# Fitting a nanobody to a basic sheet and an aromatic loop on ARRDC3

This site on arachnid arrestin domain-containing protein 3 (ARRDC3) posed a mixed chemical problem. Its strands were rich in lysine and arginine, with charged tips on long, greasy stems, while a neighbouring loop displayed aromatic rings. A binder had to accommodate both without burying unpaired charges.

Target sequence: MGKLRVFEIVFDNGKSVYNPSELVNGKCIVDLRGDMKMKTLRILMRGVAKVHWTESRSTGNRLGAYTEHYNAEIEYFLKRQVLFGSETGDGREVLTEGRHEFHFSFQLPSGGISTSFEGKYGSIRYWLKAEMEKPWTFNHKAKKHLL

Starting nanobody: QVQLQESGGGLVQAGGSLRLSCAASGSFSGIYKMGWYRQAPGKEREFVAGISSGGSTGYADSVKGRFTISRDNAKNTVYLQMNSLKPEDTAVYYCAVELPDDDNDPYQTGDDNIYWGQGTQVTVSS

Modelled complex:
């Protein structure tokens, strides 16, 4: 709303599928109708595995069986980069009217991560989030999956 | 869900004062930022004042020195004290809040963690 016309993340060359050890290169596009004050523009890359499972349980003396529900979450990685401004600044940075492109590069881990997955019993998800942090007004966010 | 209930609007003569209140209720773990916006007839909604969870405040230039924003975190309520009111301050005033973003949901996009009140009319007569 207001001054923000475009806020999105695009990968270089339209690439959306990545393997371990690869660099994830791209840009964050911001297009403004007018100057915007902000503290920082940051981008992060996150990989998370979630699982949900059930077990049939008994009391050991055969009173009955029942179903227990379990959930677990494992963060494979979280990496971040400042694209504009400062995380510790006073909110006096100004991004001028018009289109800006902020390049980023994130190194994927060499191992210990799995292919992305959506299923009944869990998920493995990788994504980027760009966020404009503003000192007293609402933040803006953009998200993009990677595979 | 979050419901916002605004109060304190009304008719006042130029030079007078009003105090707006907005209480947030519903299912949430906390509120990051709270703010006030206004929309005059035929104009776009504009920022008036904002306050962070840590108490940092900011104001539109047109209201600096006249309006004061504050919040009561225990009541999840934001206030706008409006002094030295001018006819140009006539508008519908909207409360808005920003909730924490769910970092574990990559399909959630945009400003879907921001909630708006229905507005309260402030009319300043000359």
């Amino acid at each position: 709303m207001g001054k923000l016309r475009v806020f999105e993340i695009v990968f270089d060359n339209g690439k959306s599928v990545y393997n371990p050890s690869e660099l994830v290169n791209g840009k964050c596009i911001v297009d403004l109708r007018g100057d915007m004050k902000m503290k920082t523009l940051r981008i992060l890359m996150r990989g998370v595995a979630k699982v949900h499972w059930t077990e049939s349980r008994s009391t050991g003396n055969r009173l009955g069986a029942y179903t227990e529900h379990y959930n677990a979450e494992i963060e494979y990685f979280l990496k971040r980069q400042v694209l504009f401004g400062s995380e510790t600044g006073d909110g006096r940075e100004v991004l001028t009217e018009g289109r800006h492109e902020f390049h980023f590069s994130f190194q994927l881990p060499s191992g210990g991560i799995s292919t992305s997955f959506e299923g009944k019993y869990g998920s493995i998800r990788y994504w980027l989030k760009a966020e404009m942090e503003k000192p007293w007004t609402f933040n803006h966010k953009a998200k993009k999956h990677l595979l | 869900q979050v419901q916002l209930q605004e109060s304190g609007g009304g008719l006042v003569q130029a030079g007078g004062s009003l105090r707006l209140s907005c209480a947030a209720s519903g299912s949430f773990s906390g509120i990051y930022k709270m703010g006030w916006y206004r929309q005059a007839p035929g104009k776009e909604r504009e920022f008036v004042a904002g306050i962070s969870s840590g108490g940092s405040t900011g104001y539109a230039d047109s209201v600096k020195g006249r309006f004061t924003i504050s919040r009561d975190n225990a009541k999840n309520t934001v206030y706008l004290q409006m002094n030295s009111l001018k006819p140009e301050d006539t508008a519908v005033y909207y409360c808005a809040v920003e909730l924490p973003d769910d970092d574990n949901d990559p399909y959630q996009t945009g400003d879907d963690n921001i909630y708006w009140g229905q507005g309260t009319q402030v009319t300043v007569s000359s």

Numbering ran sequentially along each chain, without an antibody scheme. All structures and outcomes came from prediction, and none from experiment. Each mutant was built on, and compared with, the best design so far, called the reference. Substitutions always refer to the binder.

## The aromatic loop and the adjoining lysines

K33A+D101N+N113Y ranked far worse, with no reliable binding pose. Binder Lys33 had hydrogen-bonded to target Asn139 and the backbone of Lys134 and Thr137, while lying against Phe138. Binder Asp101 had formed salt bridges with target Lys129 and Lys143, and binder Asn113 had hydrogen-bonded to target Lys141. Alanine lacks the reach and asparagine the charge for those first two roles, but the blame could not be divided.

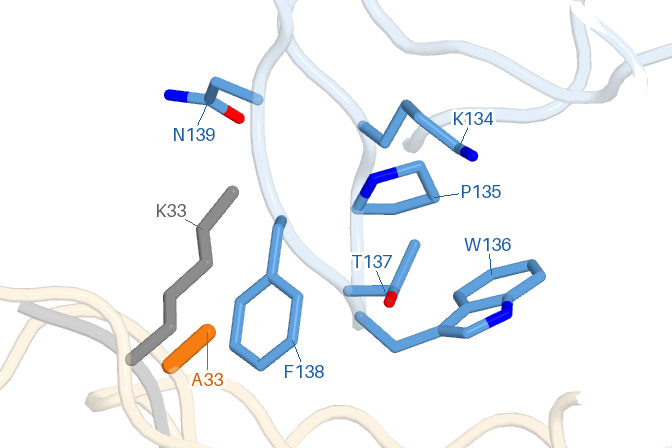
K33A beside the target loop from Lys134 to Asn139, with the old side chain gray, the new one orange and target residues blue. Dashes in these pictures mark polar contacts in a single prediction; the description keeps to bonds found in a majority of the models.

E98Q+N113Y was a poorer predicted binder and also lacked a dependable pose. Binder Glu98 had rested on target Phe138 and hydrogen-bonded to the Asn139 backbone. Glutamine can do both, which cast suspicion on the bulky Tyr113, shared with the previous mutant.

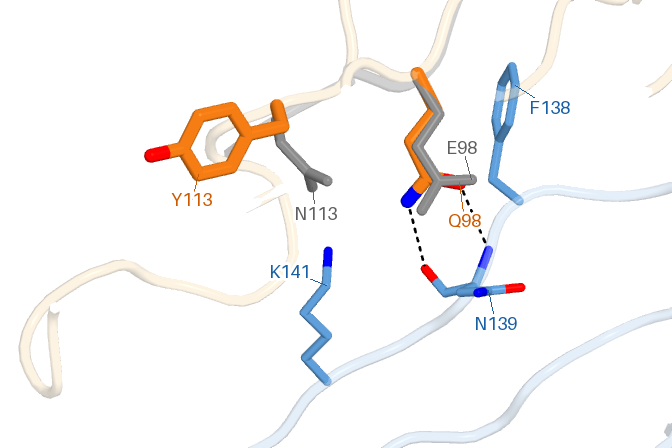
E98Q+N113Y with target Phe138, Asn139 and Lys141.

With T57N+D105F+P106L, computed binding was essentially unchanged. Binder Phe105 settled on target Trp127 and His145, surface that Pro106 had covered, while Leu106 only grazed target Lys143. Binder Asn104 lost its hydrogen bonds to target Arg46 and Glu73, and position 57 stayed peripheral. Gains and losses may have cancelled, and the reference was kept.

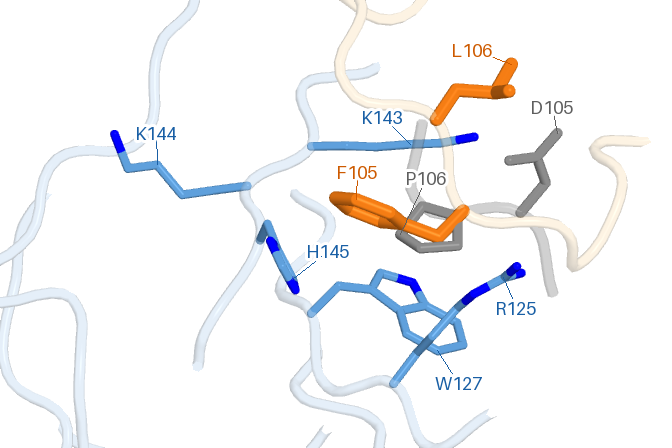
D105F+P106L with target Arg125, Trp127, Lys143 and His145.

K33R+G58A+D102E ranked far worse, and the model could not place it confidently. Arginine kept the charge, but its broad, flat tip may not have fitted where binder Lys33 met the target loop. Binder Gly58 and Asp102 had hardly touched the target, though their replacements could also have contributed.

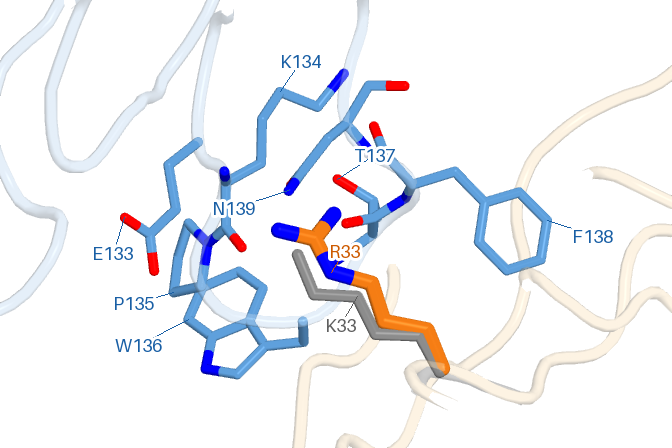
K33R overlaid on the reference pose, beside target residues Glu133 to Asn139.

## CDR3 on the sheet, CDR2 beside the loop

Computed binding went up with N104Y+D105N, which became the reference. Binder Asn104 had hydrogen-bonded to target Arg46, Lys50 and Glu73. Tyrosine instead spread over target Val48, Lys50, Arg125 and Trp127 and hydrogen-bonded to Ser123. Aromatic rings suit the stems of basic residues, so this probably drove the gain, though it was not isolated. Binder Asn105 retained the backbone hydrogen bond to target Lys143.

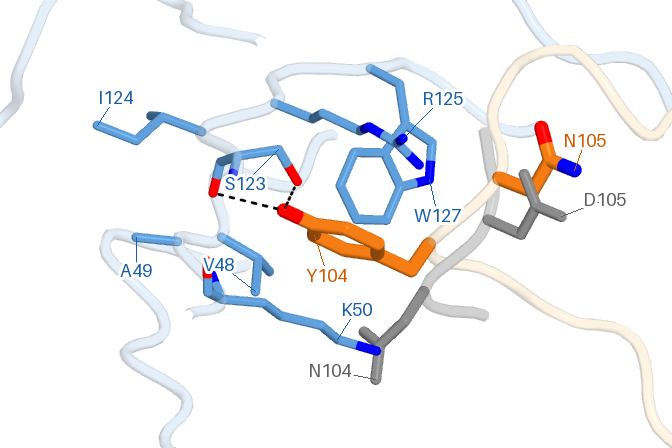
N104Y+D105N with target Val48, Lys50, Ser123, Arg125 and Trp127.

G50V+G58V ranked worse. Both binder glycines had been at the fringe of target Trp136. Val58 now packed against that ring and Val50 made only glancing contact, but binder Lys33 lost its packing on target Trp136, as did binder Phe47 on target Thr137. The added bulk seemed to nudge the loop out of its seat.

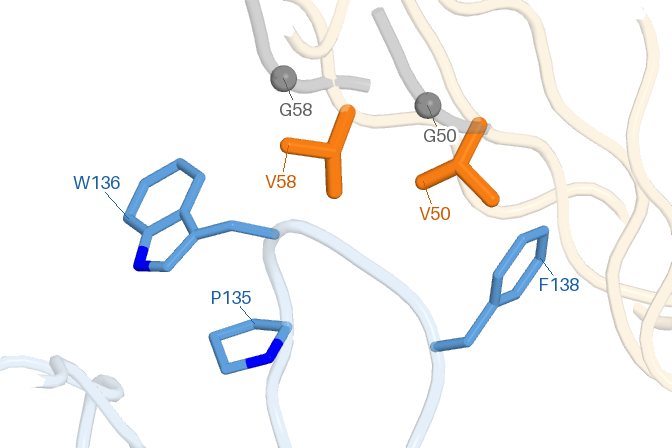
G50V+G58V with target Pro135, Trp136 and Phe138.

T57F+E98Q+Q108S was a better predicted binder and was carried forward. Binder Ser108 added a hydrogen bond to target Lys143 while keeping the backbone one, and binder Tyr104 gained one to target Glu75. Phe57 remained marginal. Gln98 reproduced the glutamate's contacts, perhaps at a lower cost of burial beside target Phe138. Its presence here further implicated N113Y in the earlier setback.

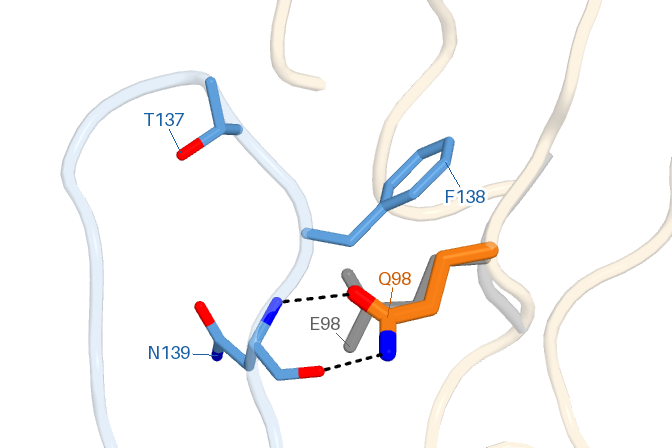
E98Q with target Thr137, Phe138 and Asn139.

Computed binding fell sharply with G58H+D102W, and no trustworthy pose emerged. Binder Gly58 had sat near target Trp136, and Asp102 had been peripheral. Crowding at 58 or the loss of an acid near the target's lysines were both plausible causes.

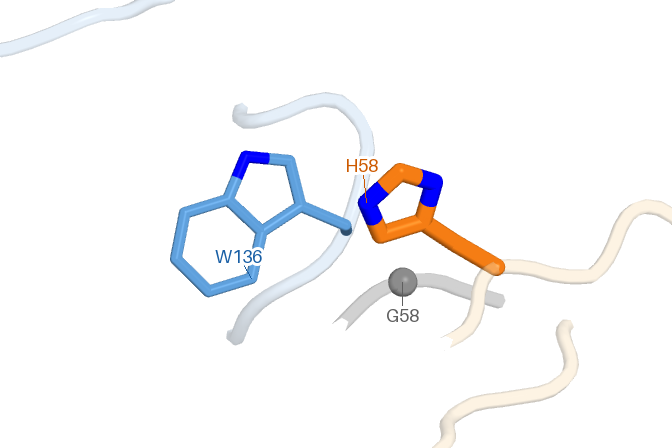
G58H beside target Trp136.

F57L+Q98H+G110Y ranked far worse, again without a settled pose. A rigid histidine may have been unable to copy binder Gln98's hydrogen bond to target Asn139. Tyrosine could also have disturbed the backbone pairing of binder Gly110 with target Lys141, whereas position 57 had little contact to lose.

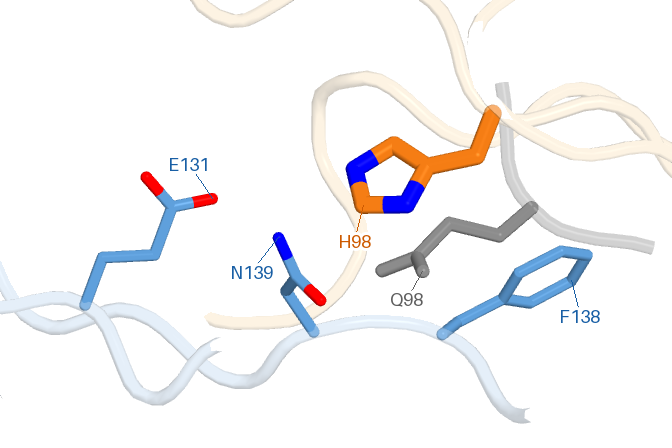
Q98H with target Glu131, Phe138 and Asn139.

G50N+D103Y was a poorer predicted binder despite new contacts. Binder Asn50 hydrogen-bonded to the target Trp136 backbone, and binder Tyr103 lay on target Arg46 and hydrogen-bonded to Glu73. However, binder Lys33 and Gln98 lost some loop packing, and Tyr104 left target Arg46. The newcomers apparently displaced established contacts.

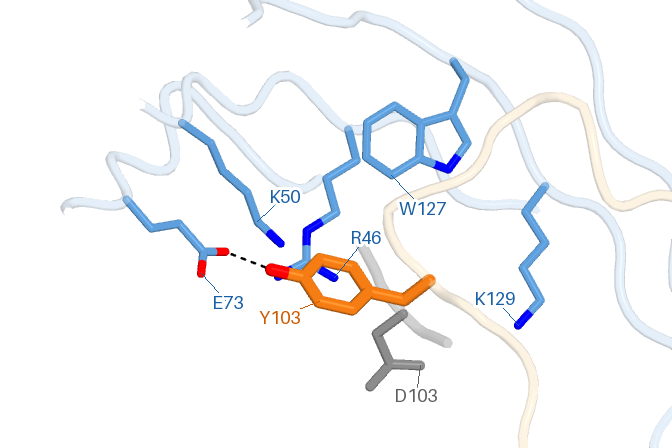
D103Y with target Arg46, Lys50, Glu73, Trp127 and Lys129.

I51V+Y107W+S108T ranked level with the reference and was not adopted. Binder Trp107 covered target Arg125 and His145 as tyrosine had, but lacked its hydrogen bond to Glu118. Binder Thr108 preserved serine's bonds to target Lys143, and Val51 stayed at the margin.

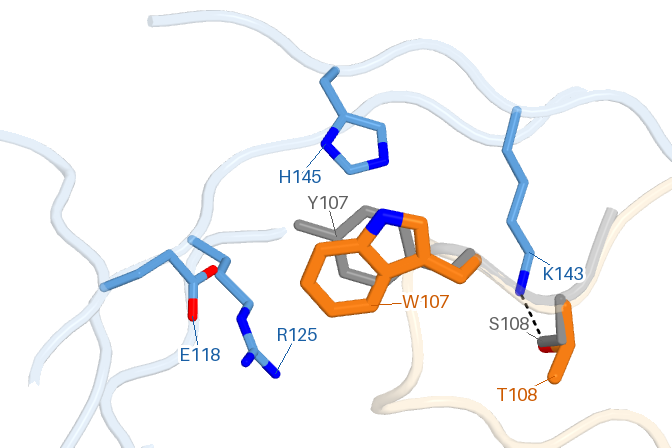
Y107W+S108T with target Glu118, Arg125, Lys143 and His145.

Q98F+Y107L sent computed binding far down and left the pose uncertain. Phenylalanine had no polar group to replace binder Gln98's bond to target Asn139, and leucine could not replace binder Tyr107's bond to target Glu118. Since Trp107 had also lacked the latter, position 98 was the likelier culprit.

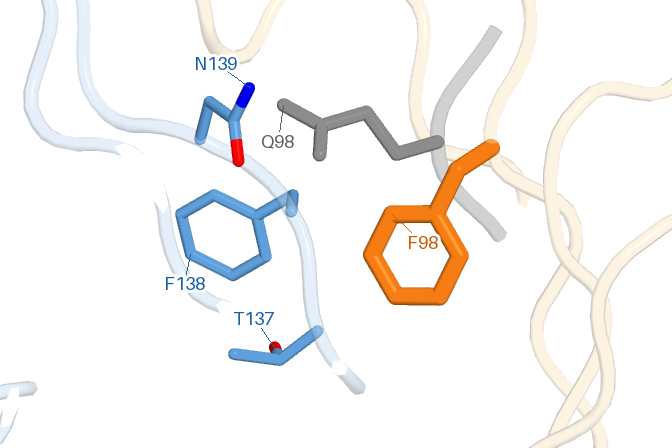
Q98F with target Thr137, Phe138 and Asn139.

G58Y+D112F was a much poorer predicted binder, with no convincing placement. It removed binder Asp112's salt bridge to target Lys141 and put a large ring near target Trp136. Every mutant replacing Gly58 had now ranked lower, although each carried other substitutions.

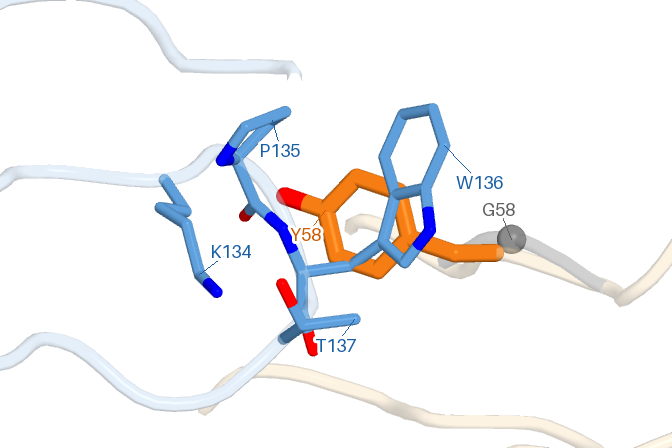
G58Y overlaid on the reference pose, beside target Lys134, Pro135, Trp136 and Thr137.

## The rim of the interface

S52F+Y107K ranked worse. Binder Phe52 gained packing on target Pro135 and Trp136, but Lys107 found no lasting partner. It gave up tyrosine's contacts and may have been repelled by target Arg125.

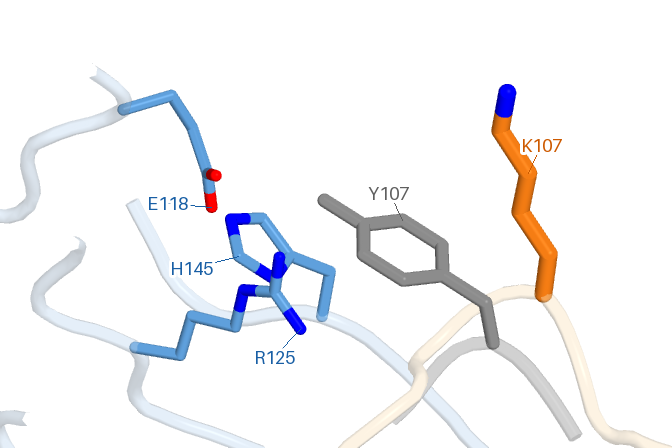
Y107K with target Glu118, Arg125 and His145.

Computed binding went down with N105H+G110R. Both binder positions kept their backbone hydrogen bonds, and Arg110 also reached target Leu4. Binder Asp103 and Tyr104 rearranged around target Arg46. Extra positive charge near target Lys141 might have been unfavorable, but the contacts gave no clear explanation.

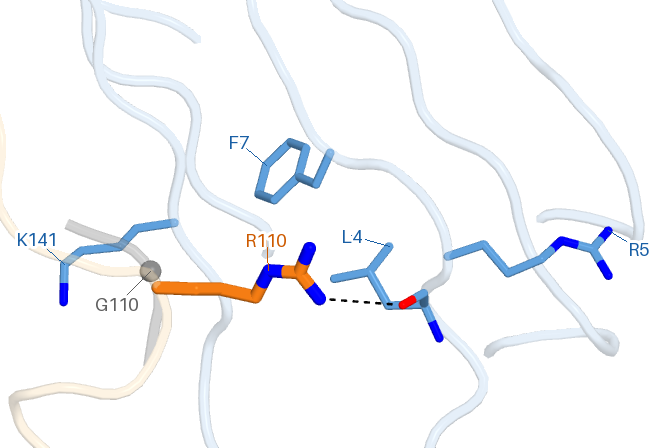
G110R with target Leu4, Arg5, Phe7 and Lys141.

S52F+I114V was a poorer predicted binder. Binder Phe52 again met target Trp136, and the shorter Val114 still touched target Phe138. Binder Lys33 lost its packing on target Thr137, and binder Tyr104 its bond to target Glu75. As with the earlier Phe52 mutant, covering more of the loop did not pay.

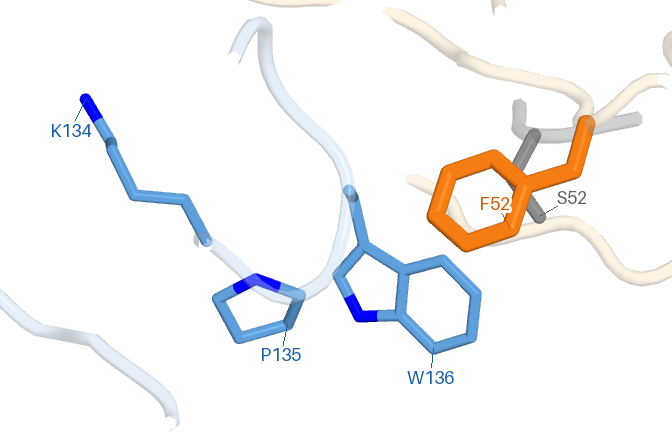
S52F with target Lys134, Pro135 and Trp136.

Y32N+Y107D ranked better and became the reference. Binder Asp107 traded tyrosine's packing and its bond to target Glu118 for a hydrogen bond to His145, and binder Ser108 gained a backbone bond to target Lys141. Position 32 went from slight contact to no steady contact. An acid plausibly suited this basic surface, consistent with the Lys107 result, though Y32N may have shared the credit.

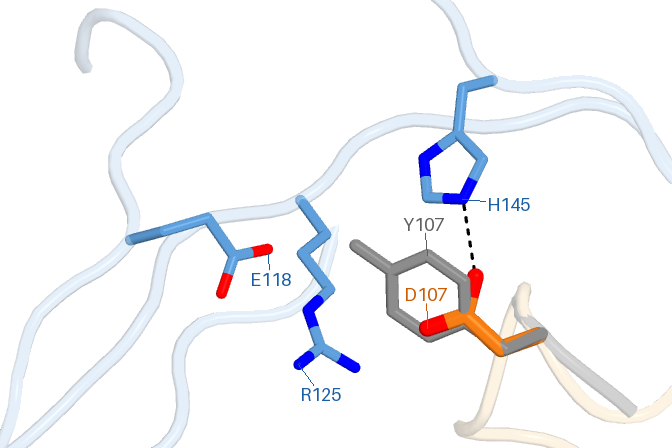
Y107D with target Glu118, Arg125 and His145.

With D103P+Y104W, computed binding dropped. Binder Pro103 kept the backbone bond to target Arg46 but lost the salt bridge to Lys129. Binder Trp104 packed on target Val48, Glu73 and Glu75 without tyrosine's hydrogen bonds to Lys50 and Glu75. Binder residues 102, 108 and 109 also lost backbone bonds, suggesting a wider shift in CDR3.

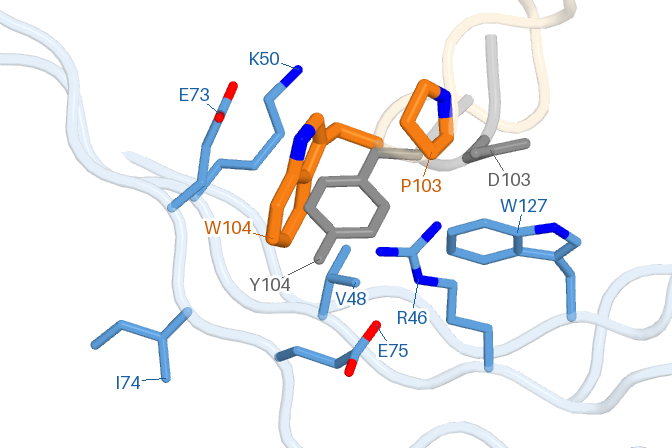
D103P+Y104W with target Arg46, Val48, Lys50, Glu73, Glu75 and Trp127.

## What the site asks of a binder

The best design combined Y32N+T57F+E98Q+N104Y+D105N+Y107D+Q108S. It ranked far better than the start and had a confidently predicted interface.

Final nanobody: QVQLQESGGGLVQAGGSLRLSCAASGSFSGINKMGWYRQAPGKEREFVAGISSGGSFGYADSVKGRFTISRDNAKNTVYLQMNSLKPEDTAVYYCAVQLPDDDYNPDSTGDDNIYWGQGTQVTVSS

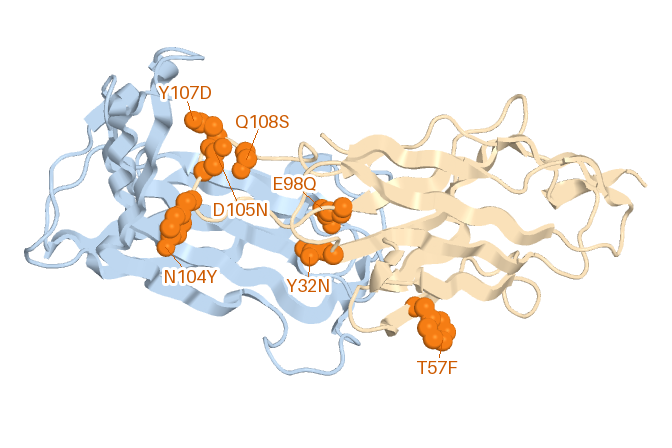
The final complex, with the target pale blue, the binder pale orange and side chains that differ from the start as orange spheres.

Because substitutions came in groups, preferences at single positions remained inferences. At the target's aromatic loop, the predictions favored binder Lys33 for hydrogen bonding and a slim polar residue such as Gln98. Binder Tyr37, Ala96 and Ile114 surrounded target Phe138, and binder Phe47 supported target Thr137.

On the sheet, they favored binder acids at 101, 103 and 112 facing target Lys129, Lys141 and Lys143, with another at 107 beside His145. Binder Tyr104 supplied both a ring and a hydroxyl, Pro106 covered target Arg125 and Trp127, and a small hydroxyl residue at 108 helped CDR3 pair with the target strand around Lys143.

The predictions argued against added bulk at binder positions 50, 52, 58, 110 and 113, rings at 98, replacing Lys33, and new positive charge in CDR3. Extra contacts counted for little when they unsettled those already holding the loop and sheet.